The target is a thioredoxin family protein from Sphingomonas: MVLLSATSAAGEPPAYPTRTVLLFVAGWCAPCRAELQQLPQITAAARPYRVLVVPVDSGRRVEQMLAGVPAVQRWRPQGEGWTRVQADLLSATAGLPYSVALGADGRPCASSRRGLDPARAADLVSRCEASL

The starting antibody Fv has a heavy chain (HC) and a light chain (LC), each numbered sequentially: VH: QVQLVQSGAEVKKPGASVKVSCKASGYTFLSYSINWVRQAPGQGLEWMGEIILDIGETYYDEKFQGRVTMTRDTSISTAYMELSRLRSDDTAVYYCARFPYTNDIGRDYWGQGTTVTVSS VL: DIQMTQSPSFLSASVGDRVTITCRASQSIHEQLAWYQQKPEKAPKRLIYKASNLESGVPSRFSGSGSGTEFTLTISSLQPEDFATYYCQQTATSPLTFGQGTKLEIK

Folding the sequences together gives this model.
Amino acid sequence: MVLLSATSAAGEPPAYPTRTVLLFVAGWCAPCRAELQQLPQITAAARPYRVLVVPVDSGRRVEQMLAGVPAVQRWRPQGEGWTRVQADLLSATAGLPYSVALGADGRPCASSRRGLDPARAADLVSRCEASL
Amino acid sequence: QVQLVQSGAEVKKPGASVKVSCKASGYTFLSYSINWVRQAPGQGLEWMGEIILDIGETYYDEKFQGRVTMTRDTSISTAYMELSRLRSDDTAVYYCARFPYTNDIGRDYWGQGTTVTVSS
Amino acid sequence: DIQMTQSPSFLSASVGDRVTITCRASQSIHEQLAWYQQKPEKAPKRLIYKASNLESGVPSRFSGSGSGTEFTLTISSLQPEDFATYYCQQTATSPLTFGQGTKLEIK
């Protein structure tokens, strides 16, 4: 039970996607490029969790990285939504690479400071499920 | 208002262990990570590792892997760094720090440092 | 891991001088570089983030520039209170490595 200010307990919908791995990326992050090269395999290994790619910067470099990411896997919260993601989820780390699993309640349950590959994605989901 | 207050100086013999505490106040403890940085006398800053305080997951510099353990007690907003099998070259000031994440929201905050002296 | 190399390791200068300290990364970190000041017996504090952005409250005589692998910190008119050791730190990827430091002494 952490980063609670934005998420609900019983009676309110979750503020964030449930059973989802968020993969934070930036145009300046070389390990993030390596993750995205394996995105199909990472996505398959994370099931039943879905994988969403979340850019933390803007500009041509990150847009070029995202060009190969399926649109349904790009998550780009706007305005106050982005401010909340930064405060609730991204602030928990001092840098990238960073991925976080969100459990059934839409709250963080496991994370990785190592670049994901299929084995690490499966491990991330397994750790989240074990924390229930 | 944000404060990181560390435990006091320690004197240890080679082969012993030391555990340094870092108590946080003035912010939501679990919302940020804690980084540990050391500085040997007359030397530069050396990043040791990070703990994600929410879930207790850690990442260590390879130099310290196998000797360092970073933990926390969320009920008292306190992070810990334990270094084992101490050697004389582990003599240093050990800092805990809250570094802002890469999109630059927030600023750095540091503890006052804990001097650890390892001598025979 | 990304290695950070600073030069010079030691610098002696007079009040009013323009001082430049350089930092090189072993691979591109784009603009993800911070500069820290550490005074004796004190913890470091950040002066500059993302290579060129000045922290609030830091005097305007401090500036940073560079991208990729080469970065500079400049003090345009050195003041007595600028006696300190300066460190660069890459903030692109963990481990968040520091340069070895530049000790600035004022005559």

All structures and binding outcomes here are computer predictions, judged by a model's interface score and not measured.

Round 1. What does LC T93->F do in CDR-L3?

Result: The variant is far inferior to the start by the score. Threonine rests against target P31, whereas phenylalanine leaves the model without a reliable binding mode. The ring may be too bulky for this spot.

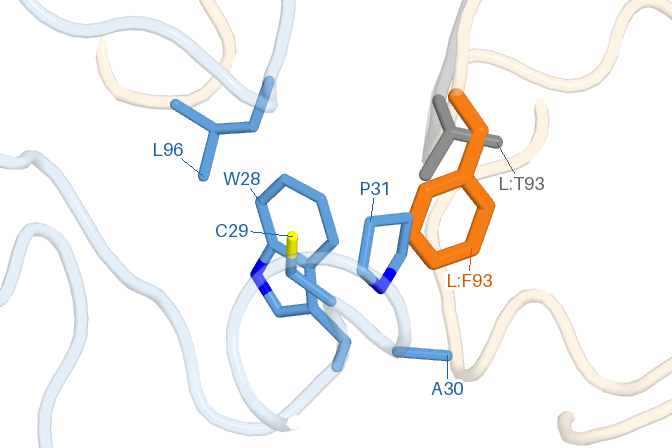
LC T93->F laid onto the earlier pose, with the old side chain gray, the new one orange, and target residues including W28, P31 and L96 blue. Dashes in these pictures mark polar contacts in a single prediction; some don't hold up in repeat predictions, and the text doesn't count them.

Round 2. How does HC T102->Y fare in CDR-H3?

Result: By the score, it is far inferior. Threonine only grazes target W28 and A94, and with tyrosine the complex cannot be placed with confidence. A light contact need not mean there is room to spare.

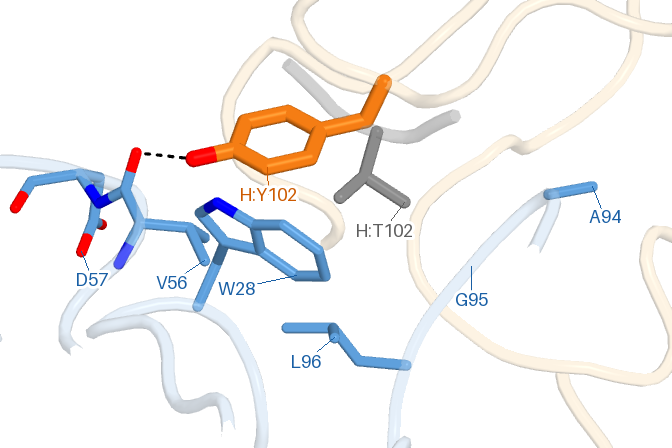
HC T102->Y near target W28, A94 and G95.

Round 3. What comes of adding a methyl group in CDR-H1, with HC S31->T?

Result: This mutation is inferior by the score. The serine's backbone hydrogen-bonds to target S91 and to the backbone of A92. Threonine gives an uncertain pose, perhaps because a larger side chain hinders that close approach.

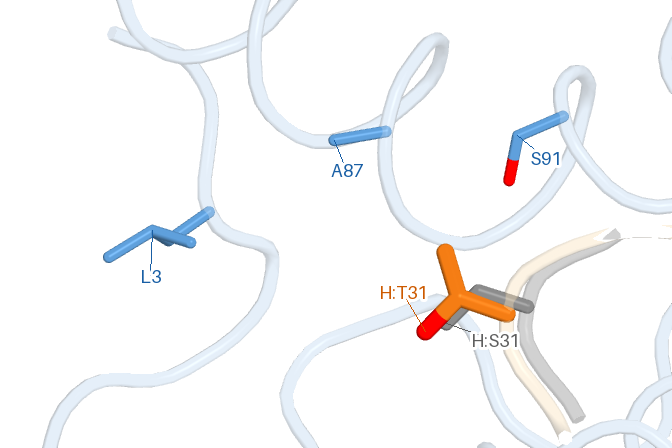
HC S31->T with target L3, A87 and S91.

Round 4. What about its neighbour, with HC Y32->P?

Result: Proline is inferior by the score. Tyrosine lies against target S91, and no dependable pose emerges after the swap. Proline removes the aromatic ring and constrains the backbone, and either could matter.

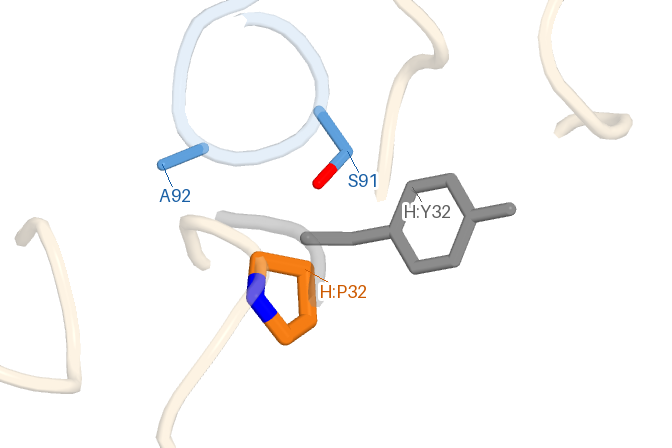
HC Y32->P beside target S91 and A92.

Round 5. How does a small polar residue compare, in HC Y32->T?

Result: The score rates it inferior to the running best. Threonine offers a hydroxyl but lacks the ring that met target S91, and the pose is unresolved. This suggests that the ring is the useful part.

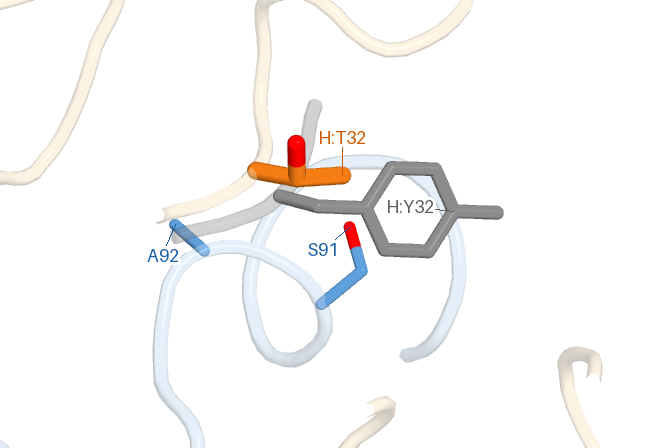
HC Y32->T beside target S91 and A92.

Round 6. What happens with HC T102->K?

Result: Lysine is far inferior by the score. Threonine's faint contact with target W28 and A94 gives way to an uncertain complex. Lysine and tyrosine both reach well beyond threonine, so length is a plausible shared problem.

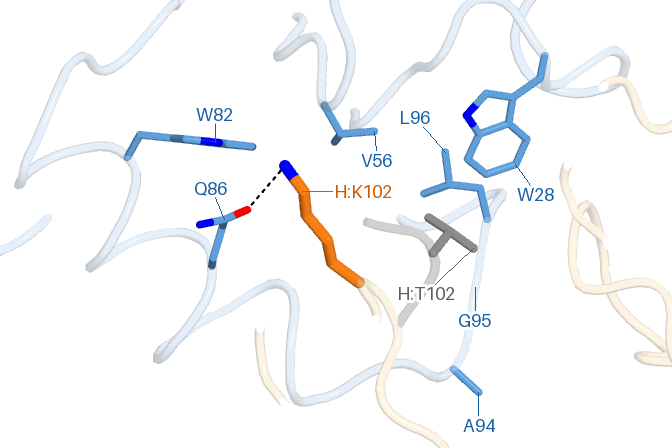
HC T102->K near target W28, V56 and A94.

Round 7. Where does LC T93->R leave the design?

Result: It ends up far inferior by the score. With arginine replacing the threonine against target P31, the model finds no convincing arrangement. As with phenylalanine, size may be the obstacle.

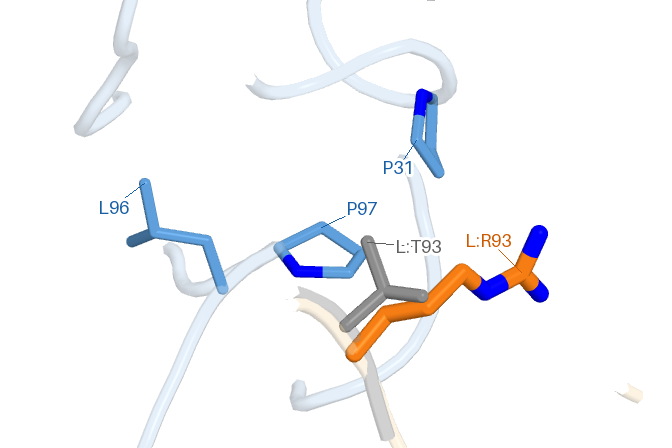
LC T93->R laid onto the earlier pose, with target P31, L96 and P97.

Round 8. What is the effect of HC E50->N in CDR-H2?

Result: The variant is far inferior by the score. Glutamate forms a salt bridge with target R113 and a hydrogen bond to the backbone of A94. Asparagine, shorter and neutral, cannot supply that bridge, and its pose is unreliable.

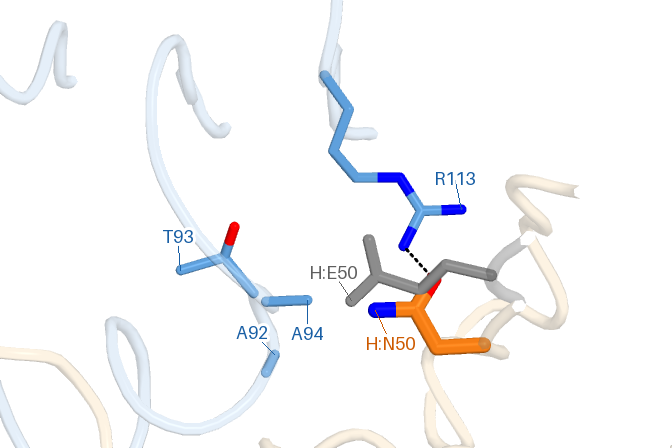
HC E50->N with target T93, A94 and R113.

Round 9. And a hydrophobic residue there, HC E50->L?

Result: Leucine, too, is far inferior by the score, and yields no trustworthy pose. Its side chain can neither pair with target R113 nor hydrogen-bond to A94. Both replacements point to a need for the carboxylate.

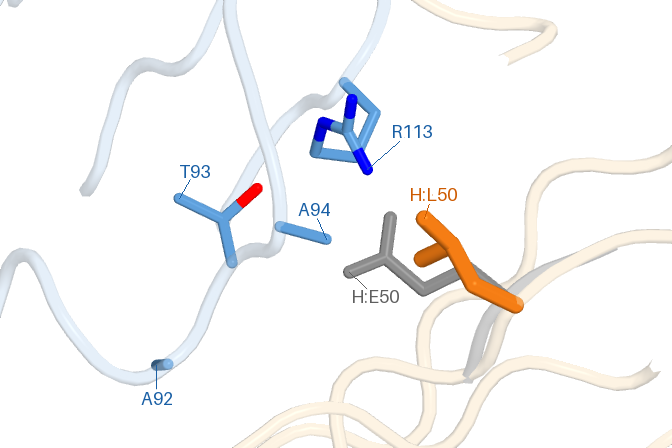
HC E50->L laid onto the earlier pose, with target T93, A94 and R113.

Round 10. What does a different ring do, in HC Y32->H?

Result: The score is about level, so the start remains the running best. Histidine only brushes target S91 and A92, where tyrosine sat against S91. A flat aromatic side chain may matter more here than the closeness of that contact.

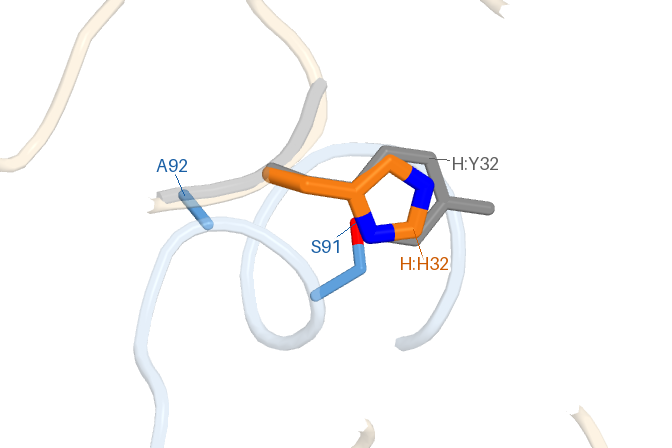
HC Y32->H beside target S91 and A92.

Round 11. How does HC I55->F play out in CDR-H2?

Result: It is superior by the score and becomes the running best. Isoleucine covers target strand residues C109, A110 and S111. Phenylalanine keeps these and reaches P108, probably helping because aromatic rings stack well on proline. Elsewhere, HC Y59 gains contact with target R113, and LC T93 with target C29.

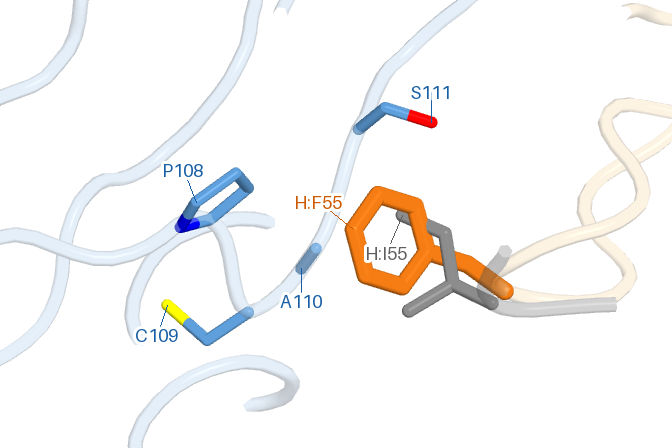
HC I55->F along target P108, C109, A110 and S111.

Round 12. With HC F55 in place, what does HC Y32->E bring?

Result: Glutamate is inferior by the score. Packing against target S91 dwindles to a glancing touch on S91 and A92. HC I105 picks up target S91, but HC I52 loses target T93 and HC Y101 loses target L90. The aromatic ring may help position neighbouring loops.

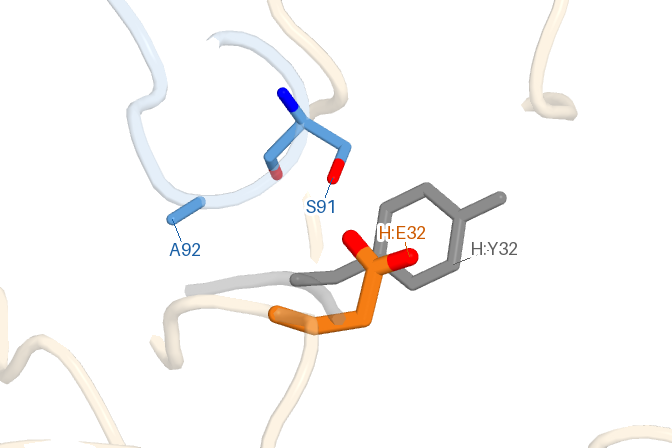
HC Y32->E beside target S91 and A92.

Round 13. What follows from HC S31->L?

Result: By the score, the variant is inferior. Leucine preserves the backbone hydrogen bonds to target S91 and A92, and HC N103 gains one to the backbone of target V56. The contacts do not explain the decline, although both replacements tried here are larger than serine.

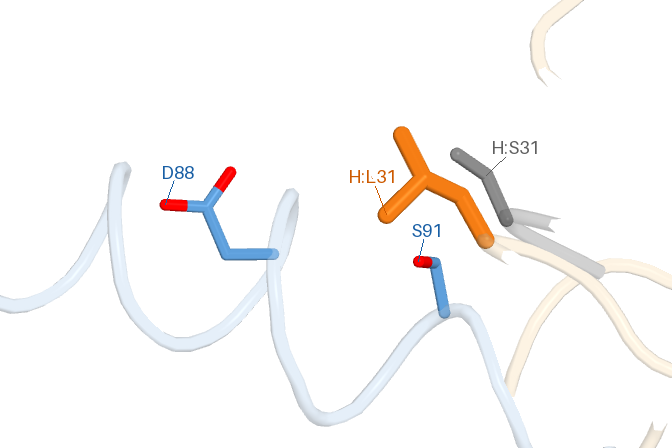
HC S31->L with target D88 and S91.

Round 14. How does CDR-L3 respond to LC S94->H?

Result: Histidine is far inferior by the score. Serine hydrogen-bonds to target R113 and pairs backbone to backbone with L96, while the variant has no settled pose. A bulky imidazole may not fit where the small hydroxyl does.

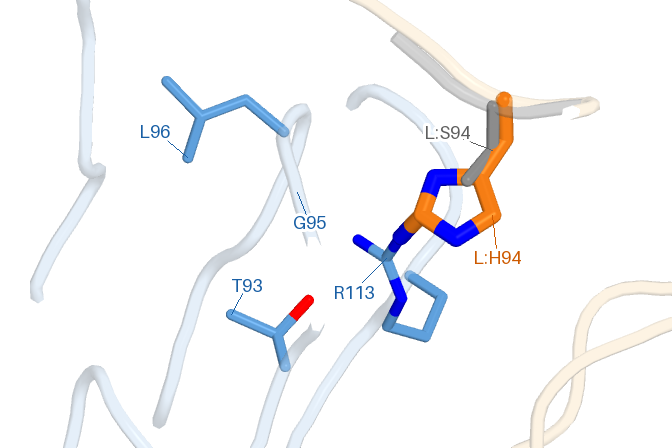
LC S94->H near target G95, L96 and R113.

Round 15. What does removing a hydroxyl in CDR-H3 do, with HC Y101->F?

Result: The mutation is far superior by the score and joins HC F55 in the running best. Tyrosine leans on target L90, whereas phenylalanine nestles among V56, L90, T93, G95 and L96. Burying a hydroxyl without a partner is costly, so its removal probably lets the ring settle into this largely nonpolar patch. Hydrogen bonds also appear from HC E50 to target T93 and from HC E57 to target S111.

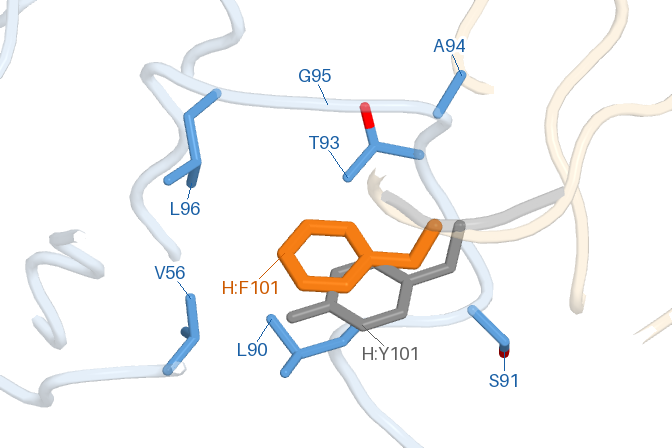
HC Y101->F among target V56, L90, T93, G95 and L96.

Round 16. Next door, how does HC T102->I compare?

Result: It roughly ties by the score and is not carried forward. In the running best, threonine lies against target W28 and G95 and shares a backbone hydrogen bond with A94. Isoleucine keeps that bond and the W28 contact. A compact, beta-branched shape seems sufficient, though tyrosine and lysine were tried on an earlier design.

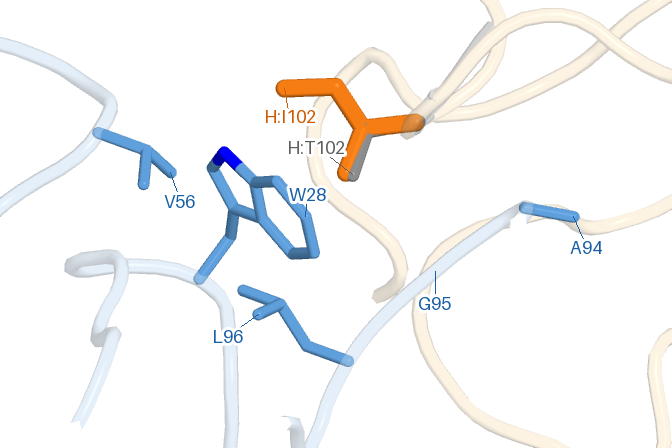
HC T102->I near target W28, A94 and G95.

Round 17. What does HC D54->Q change in CDR-H2?

Result: Glutamine is superior by the score and is kept. Aspartate has no consistent target contact, and glutamine just skims target P108. HC I52 gains contact with target R113. HC E57 gives up target S112 and the R113 backbone to pack against S111 and hydrogen-bond to its backbone. The benefit may therefore be indirect, through a small adjustment of the loop.

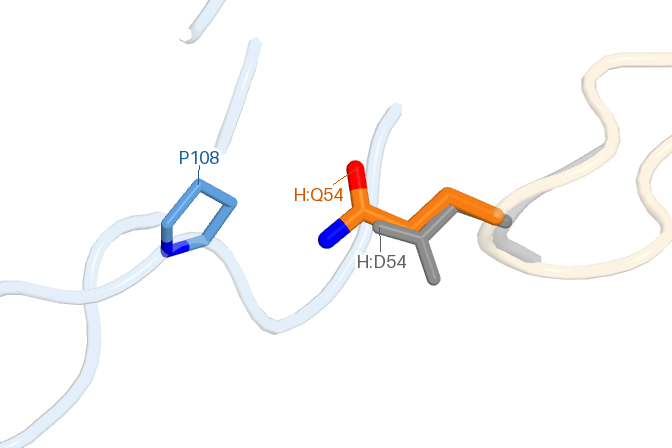
HC D54->Q beside target P108.

The best design overall carries HC I55->F, HC Y101->F and HC D54->Q, and is far superior to the start by the score, with a confidently predicted interface: VH: QVQLVQSGAEVKKPGASVKVSCKASGYTFLSYSINWVRQAPGQGLEWMGEIILQFGETYYDEKFQGRVTMTRDTSISTAYMELSRLRSDDTAVYYCARFPFTNDIGRDYWGQGTTVTVSS VL: DIQMTQSPSFLSASVGDRVTITCRASQSIHEQLAWYQQKPEKAPKRLIYKASNLESGVPSRFSGSGSGTEFTLTISSLQPEDFATYYCQQTATSPLTFGQGTKLEIK

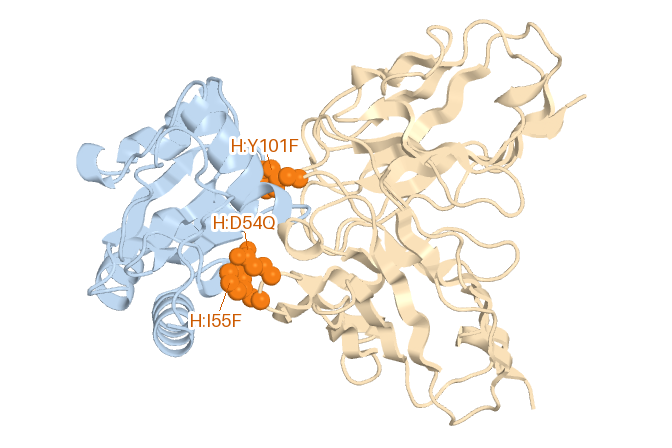
The final complex, with the target pale blue, the binder pale orange and side chains that differ from the start as orange spheres.

Against this target, the predictions favor two nonpolar rings: phenylalanine at HC 101 for the patch around target V56, L90 and L96, and phenylalanine at HC 55 along target P108 to S111. They favor glutamate at HC 50 and serine at LC 94 as partners for target R113, and glutamine over aspartate at HC 54. Near target S91 and A92, they prefer a small serine at HC 31 and an aromatic tyrosine or histidine at HC 32. Compact residues suit HC 102 (threonine or isoleucine) and LC 93 (threonine).

The modelled interface also rests on positions that were not varied. LC H30, Q32 and A92 surround target W28, and HC Y59 lies along target S112 to R114. Salt bridges join LC E31 to target R61 and HC E57 to target R127.

For predicted binding, the changes to avoid are losing the carboxylate at HC 50, losing the aromatic ring at HC 32, enlarging HC 31, restoring the hydroxyl at HC 101, and placing long or bulky side chains at HC 102, LC 93 or LC 94.